The binder covers a patch of loops, short strands and a small helix on a peptidoglycan endopeptidase from Sphingorhabdus. The surface mixes leucines, prolines and a tryptophan with polar side chains and exposed backbone.

Target sequence: MQIRITPAVTRQQAKVAQTALDLLGVPFLLHGRSADAGLDCVGLAGLCLSAAGEDAAVPTDYRLRGQHSVRACAYFDERHFSRVSDGSVVAGDILLLEPGVRQIHLAVMTPKGAVHAHLGLGRVVATPLPLPWPTIAQWRLIGD

Starting minibinder, 80 residues: MSKPIPFTPEQKRALKRLFADQLPEEVIDLYIALMESLRGAEFVDADGNLIDAEEQFRANRREIDDIERRAYERRLRRRQ

This is the structural model for those sequences.
Amino acid sequence: MQIRITPAVTRQQAKVAQTALDLLGVPFLLHGRSADAGLDCVGLAGLCLSAAGEDAAVPTDYRLRGQHSVRACAYFDERHFSRVSDGSVVAGDILLLEPGVRQIHLAVMTPKGAVHAHLGLGRVVATPLPLPWPTIAQWRLIGD
Amino acid sequence: MSKPIPFTPEQKRALKRLFADQLPEEVIDLYIALMESLRGAEFVDADGNLIDAEEQFRANRREIDDIERRAYERRLRRRQ
């Protein structure tokens, strides 16, 4: 199925996507939470959400290997997000991806594709659609 | 290239042999998993230029080793 990225509908969604684009090239840093020091995937998502006015208190006990999908889901499911399961993709969506066995990864959808902090590449990068990795879960801000 | 491309068990065994004299044993599985994450994917930078993923992965090798070593040491402390 060919997936198309719908432009952001709300100002908050647009802010999430634009912040992610602005963070391209920021160095990867495990437990990094700022553009100046560097970011991991949790830090990237948190910074984008914070810029859009959401609570940025994402889980801080990130581990290199992906065993935290349950925590990520609990965080987003308990806040002002809706699960997306209809196959649509809107700029600003947060994706939980599985790029390899037992690896999890958070990405922010933008017109340039999935923006994510990649350990192997050492920085925030974009991966154009279609993504080669399975999507475990997808969330969208419930905006006005 | 829209699907994940995991290594076969035979390919993983060959990569483990290749890495055996280059990497500590405890990080070989991490390197193989990171290489899997690169397969079939394109990566672009802020300017839209295609990133040479293999070259960048090799250049970032030391940082990856250090991250895995610290995670291993944390697991040992927790078992006390």

All structures and binding outcomes here come from computation, not experiment. Each trial makes substitutions in the reference, meaning the best binder so far.

## Trial 1: Positions 30 and 44

Binder Leu30 touches target Leu64, while Val44 rests on target Ala126 and pairs with its backbone. What do Leu30→Phe and Val44→Tyr do?

Result: Predicted binding is stronger, and this becomes the reference. Phe30 keeps its contact and adds target Gln103; Tyr44 keeps the backbone hydrogen bond and lies against target Pro128. Either ring may help by covering more surface.

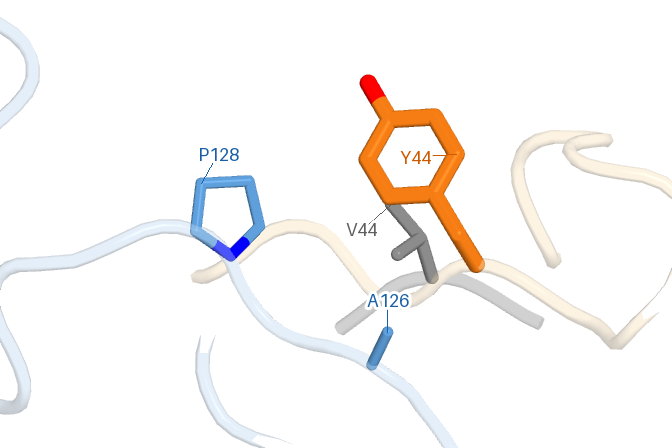
Val44→Tyr beside target Ala126 and Pro128, with the old side chain gray, the new one orange and target residues blue. Only one of the repeated predictions is pictured each time, with dashes for its possible hydrogen bonds; the text follows the consensus of the predictions, so the two can differ.

## Trial 2: Neighbors in helix 2

Phe30 meets target Leu64 and Gln103, and Tyr31 meets target Phe28 and Leu119. How do Phe30→Leu and Tyr31→Phe fare?

Result: The variant badly underperforms in silico, with no reliable placement. The starting design accommodates leucine at 30, so suspicion falls on the lost Tyr31 hydroxyl.

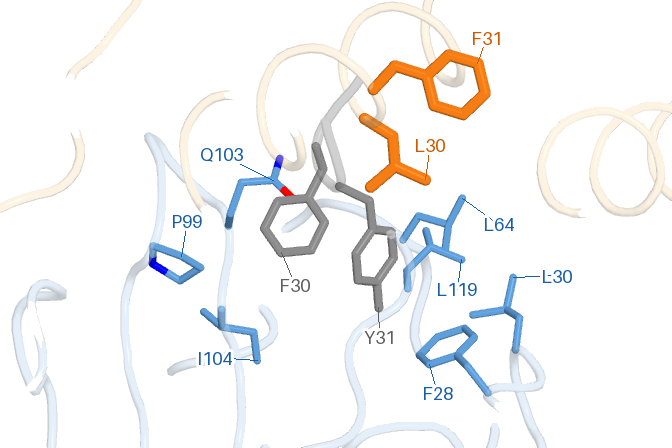
Phe30→Leu and Tyr31→Phe near target Phe28, Leu64, Gln103 and Leu119.

## Trial 3: Helices 1 and 3

Leu18 has no steady target contact, and Ala53 only grazes target Leu121. Do Leu18→Trp and Ala53→Pro matter?

Result: Predicted binding is weaker. Contacts at both positions are unchanged and offer no explanation, though proline may strain helix 3.

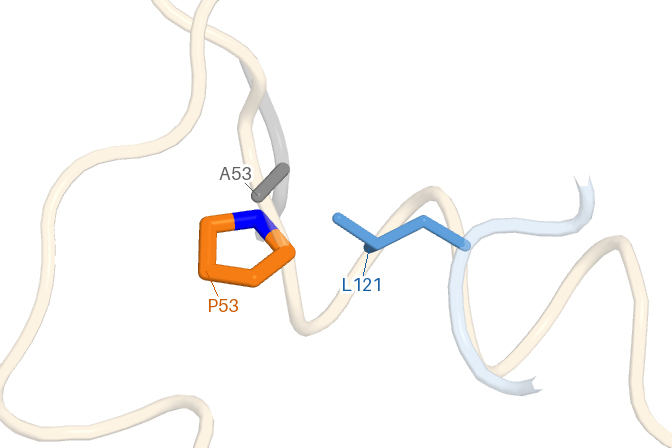
Ala53→Pro beside target Leu121.

## Trial 4: Positions 31, 34 and 45

Tyr31 touches target Phe28 and Leu119, Leu34 sits against target His105 and Trp133, and Asp45 brushes target Leu24. What follows Tyr31→Phe, Leu34→Lys and Asp45→Asn?

Result: By the model, the design is far less likely to bind, and its position is uncertain. Losing the hydroxyl again or burying lysine's charge could be responsible.

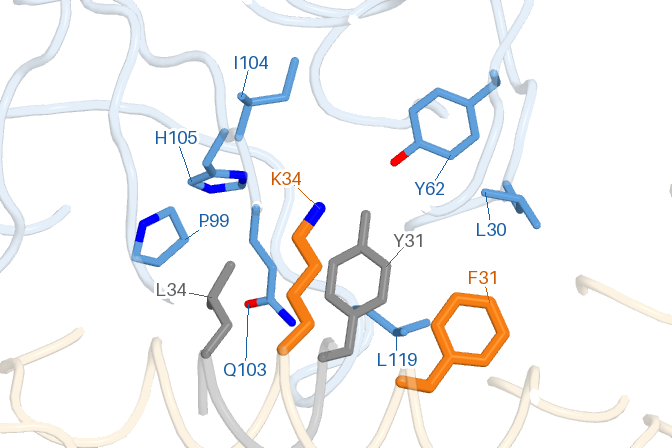
Tyr31→Phe and Leu34→Lys near target His105 and Leu119.

## Trial 5: Two leucines

Asn60 hydrogen-bonds to the backbone of target Gly120, next to Tyr31's contact with target Leu119. What happens with Tyr31→Leu and Asn60→Leu?

Result: Predicted binding is much weaker, and no dependable complex emerges. Leucine supplies neither a ring nor a side-chain hydrogen bond, and either loss might matter.

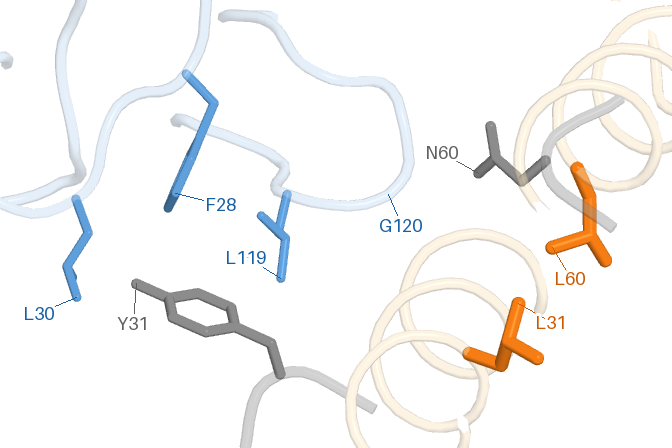
Tyr31→Leu and Asn60→Leu, overlaid on the reference pose, near target Phe28, Leu119 and Gly120.

## Trial 6: Along helix 2

Phe30 and Tyr31 cover target residues including Leu64 and Leu119, while Ser37 hydrogen-bonds to target Trp133. What about Phe30→Ala, Tyr31→Lys and Ser37→Leu?

Result: This design falls far behind in silico and cannot be placed with confidence. Removing two rings and a hydroxyl probably costs both packing and polar contacts.

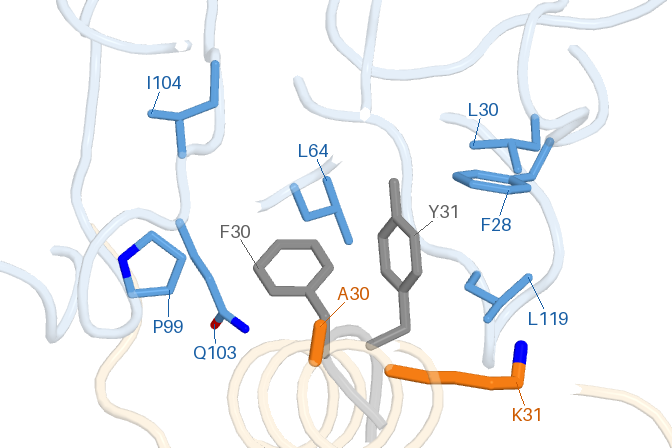
Phe30→Ala and Tyr31→Lys, overlaid on the reference pose, near target Leu64 and Leu119.

## Trial 7: Positions 1 and 30

Met1 has no lasting target partner; Phe30 touches target Leu64 and Gln103. How do Met1→Trp and Phe30→Met compare?

Result: The pair underperforms in silico. Met30 keeps target Gln103 but loses Leu64, although binder Ile51 gains target Arg123. A ring may span this site better than a flexible chain.

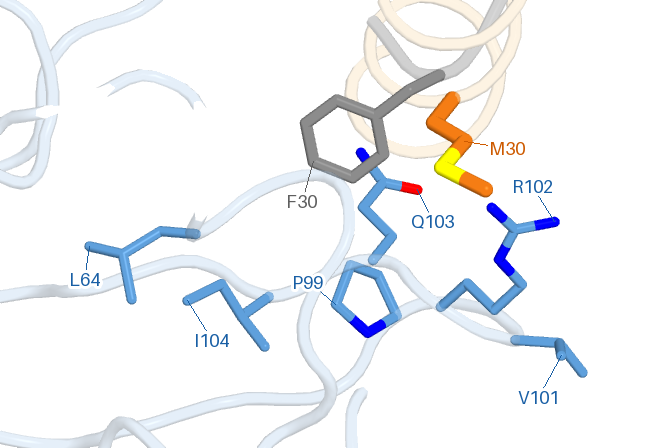
Phe30→Met near target Leu64 and Gln103.

## Trial 8: Three loop neighbors

Glu42 and Tyr44 bond through their backbones to target Thr127 and Ala126, while Phe43 nestles among target His118, Leu121 and Val125. What comes of Glu42→Gly, Phe43→Trp and Tyr44→Phe?

Result: The model finds binding far less likely and gives no trustworthy arrangement. Glycine may loosen the loop, or tryptophan may overfill its site.

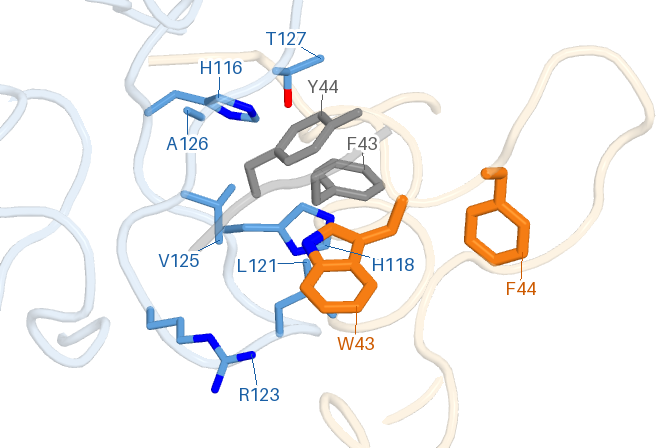
Phe43→Trp and Tyr44→Phe, overlaid on the reference pose, near target His118, Val125 and Ala126.

## Trial 9: Positions 31 and 53

Tyr31 rests on target Phe28 and Leu119, and Ala53 skims target Leu121. What do Tyr31→Trp and Ala53→Thr bring?

Result: Predicted binding is far weaker, with the placement unresolved. Tryptophan may fit poorly, and beta-branched threonine may unsettle helix 3.

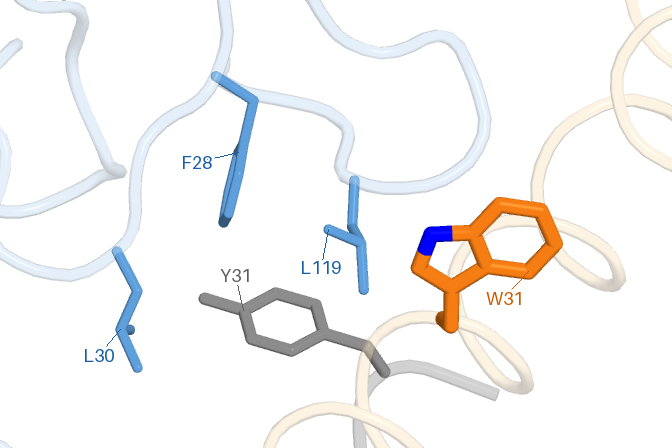
Tyr31→Trp, overlaid on the reference pose, near target Phe28, Leu30 and Leu119.

## Trial 10: Positions 31 and 34

Tyr31 contacts target Phe28 and Leu119; Leu34 contacts target His105 and Trp133. What if Tyr31→Trp accompanies Leu34→Thr?

Result: The variant underperforms in silico. Trp31 retains only target Phe28, and Thr34 merely grazes target Pro99 and Gln103, suggesting thinner hydrophobic packing. Tryptophan at 31 evidently does not always prevent a modelled complex.

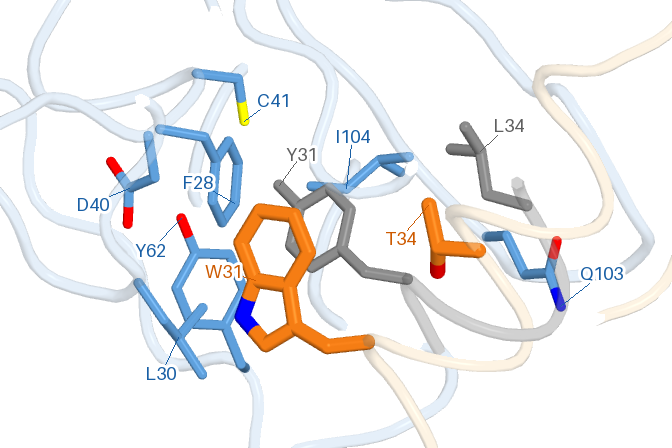
Tyr31→Trp and Leu34→Thr near target Phe28 and Gln103, with the old binder overlaid on the new pose.

## Trial 11: Across the loop

Glu42 and Tyr44 run along target Ala126 to Pro128, and Ile51 touches target Val125. How do Glu42→Ser, Tyr44→Ile and Ile51→Val fare?

Result: Binding is much less likely by the model, which settles on no clear pose. Smaller side chains may leave the target strand poorly covered.

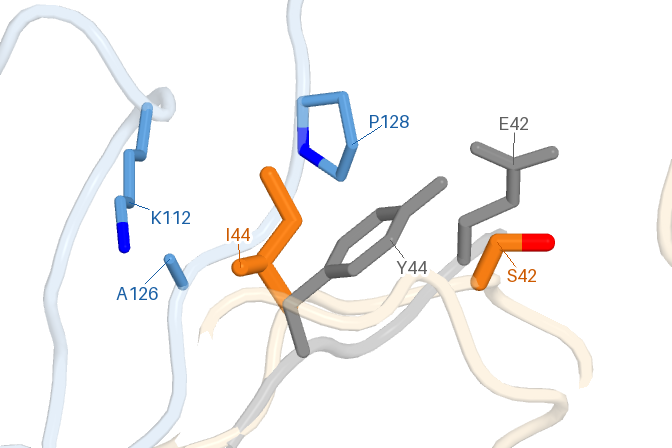
Glu42→Ser and Tyr44→Ile near target Lys112, Ala126 and Pro128.

## Trial 12: Two tyrosines

Phe19 leans on target Leu119, and Leu38 on target Pro132 and Trp133. What is the effect of Phe19→Tyr and Leu38→Tyr?

Result: Predicted binding weakens sharply, leaving no credible placement. A buried hydroxyl at 19 or crowding at 38 could explain it.

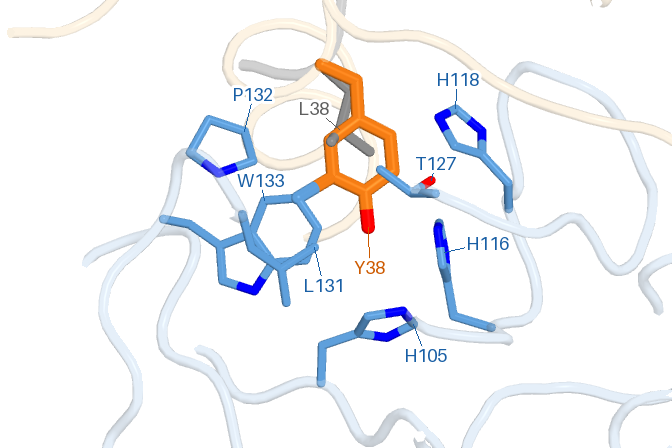
Leu38→Tyr near target His118, Pro132 and Trp133.

## Trial 13: Positions 1, 42 and 60

Met1 lacks a steady partner, while Glu42 and Asn60 hydrogen-bond to target Thr127 and Gly120, respectively. What changes with Met1→Asp, Glu42→Leu and Asn60→Gln?

Result: The design is less likely to bind, by the model. Both bonds persist and Asp1 stays unengaged, so the contacts do not explain the decline.

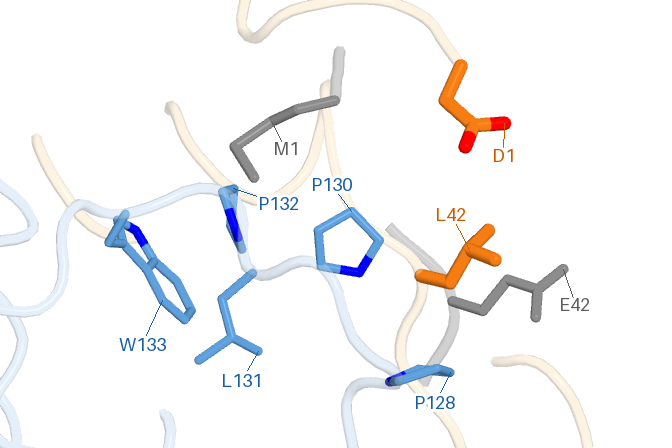
Glu42→Leu and Met1→Asp near target Pro128, Pro130 and Trp133.

## Trial 14: Helices 1 and 2

Leu18, Asp21 and Ala33 make no consistent target contact in the reference. What do Leu18→Trp, Asp21→Glu and Ala33→Asp do?

Result: Predicted binding is much stronger, and all three enter the reference. The Asp33 backbone hydrogen-bonds to target Gln103. Binder Ser37 also bonds to that glutamine and shifts its packing from target Trp133 to Pro99, while binder Pro24 reaches target Leu30. Trp18 and Glu21 remain unengaged. Helix 2 may sit better, but no substitution can be credited alone.

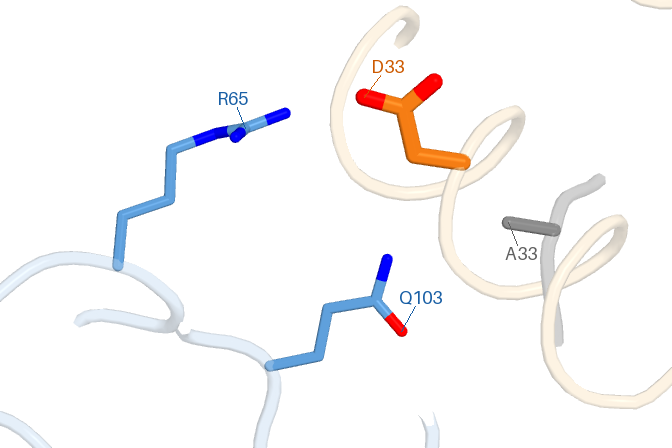
Ala33→Asp near target Arg65 and Gln103.

## Trial 15: Positions 30 and 42

Phe30 now touches target Leu64 and Arg65, and Glu42 bonds through its backbone to target Thr127. What follows Phe30→Tyr and Glu42→Val?

Result: The variant outperforms the reference in silico and replaces it. Tyr30 lies against target Leu64 and Gln103 and hydrogen-bonds to the backbone of target Ile104. Val42 keeps its bond and adds target Pro128. Packing elsewhere rearranges, with Tyr31 losing target Phe28. The added hydroxyl, the nonpolar valine or both may help.

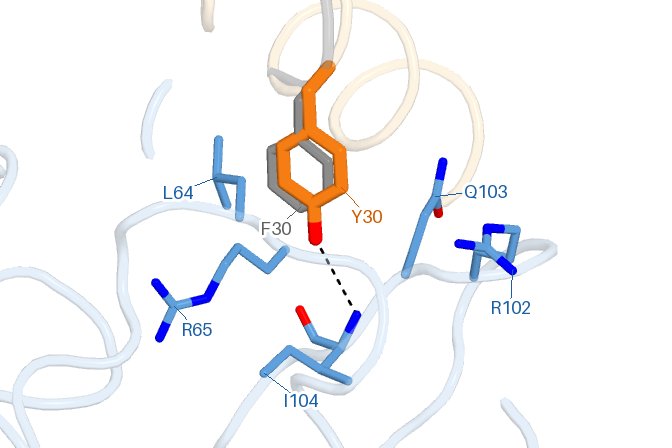
Phe30→Tyr near target Leu64, Gln103 and Ile104.

## Trial 16: Positions 19, 23 and 56

Phe19 touches target Leu119, Leu23 touches target Leu30 and Leu119, and Gln56 touches target Leu121. How do Phe19→Ala, Leu23→Lys and Gln56→Glu compare?

Result: Predicted binding is far weaker. The binder shifts, Ala19 and Lys23 lose steady contact, and Tyr30 loses its hydrogen bond. Glu56 gains a salt bridge to target Arg123, apparently too little to offset the lost hydrophobic packing.

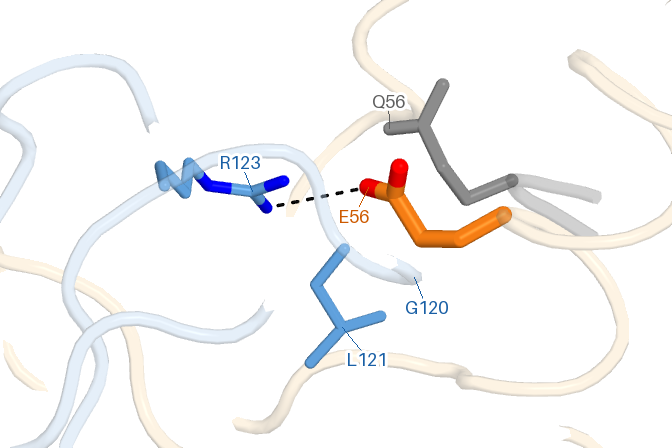
Gln56→Glu near target Gly120, Leu121 and Arg123.

## What the target wants

The best design comes from trial 15, with predicted binding far stronger than at the start. It carries Leu18→Trp, Asp21→Glu, Leu30→Tyr, Ala33→Asp, Glu42→Val and Val44→Tyr.

Final sequence: MSKPIPFTPEQKRALKRWFAEQLPEEVIDYYIDLMESLRGAVFYDADGNLIDAEEQFRANRREIDDIERRAYERRLRRRQ

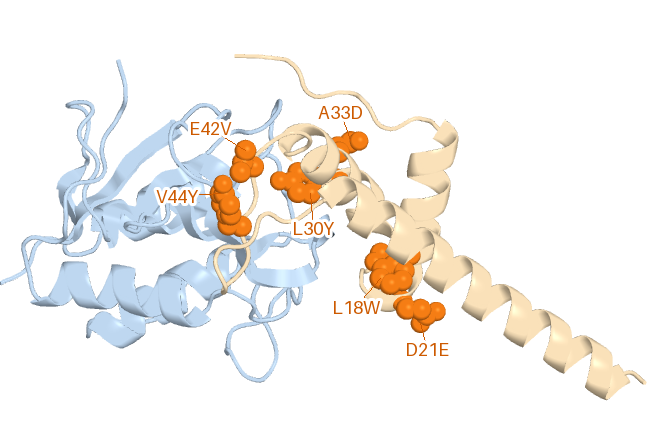
The final complex, with the target pale blue, the binder pale orange and side chains that differ from the start as orange spheres.

Because substitutions always come in groups, individual preferences are inferences. On helix 2, the predictions favor tyrosine at 30, reaching target Leu64 and Ile104, and a retained Tyr31 against target Leu119. Asp33 and Ser37 supply hydrogen bonds to target Gln103, while leucines at 34 and 38 cover target Pro99.

In the binder's loop, they favor Val42 and Tyr44, which bond to the target strand through their backbones and cover target Pro128. Phe43 and Ile51 provide nonpolar packing on target Leu121 and Val125, as binder Phe19 and Leu23 do on target Leu119.

The predictions disfavor designs that replace Tyr31, remove the rings at 30 or 44, enlarge 38 or 43, alter Ala53 or Asn60, or put lysine into hydrophobic contacts. They lean toward keeping the nonpolar surfaces covered and adding hydrogen bonds alongside them.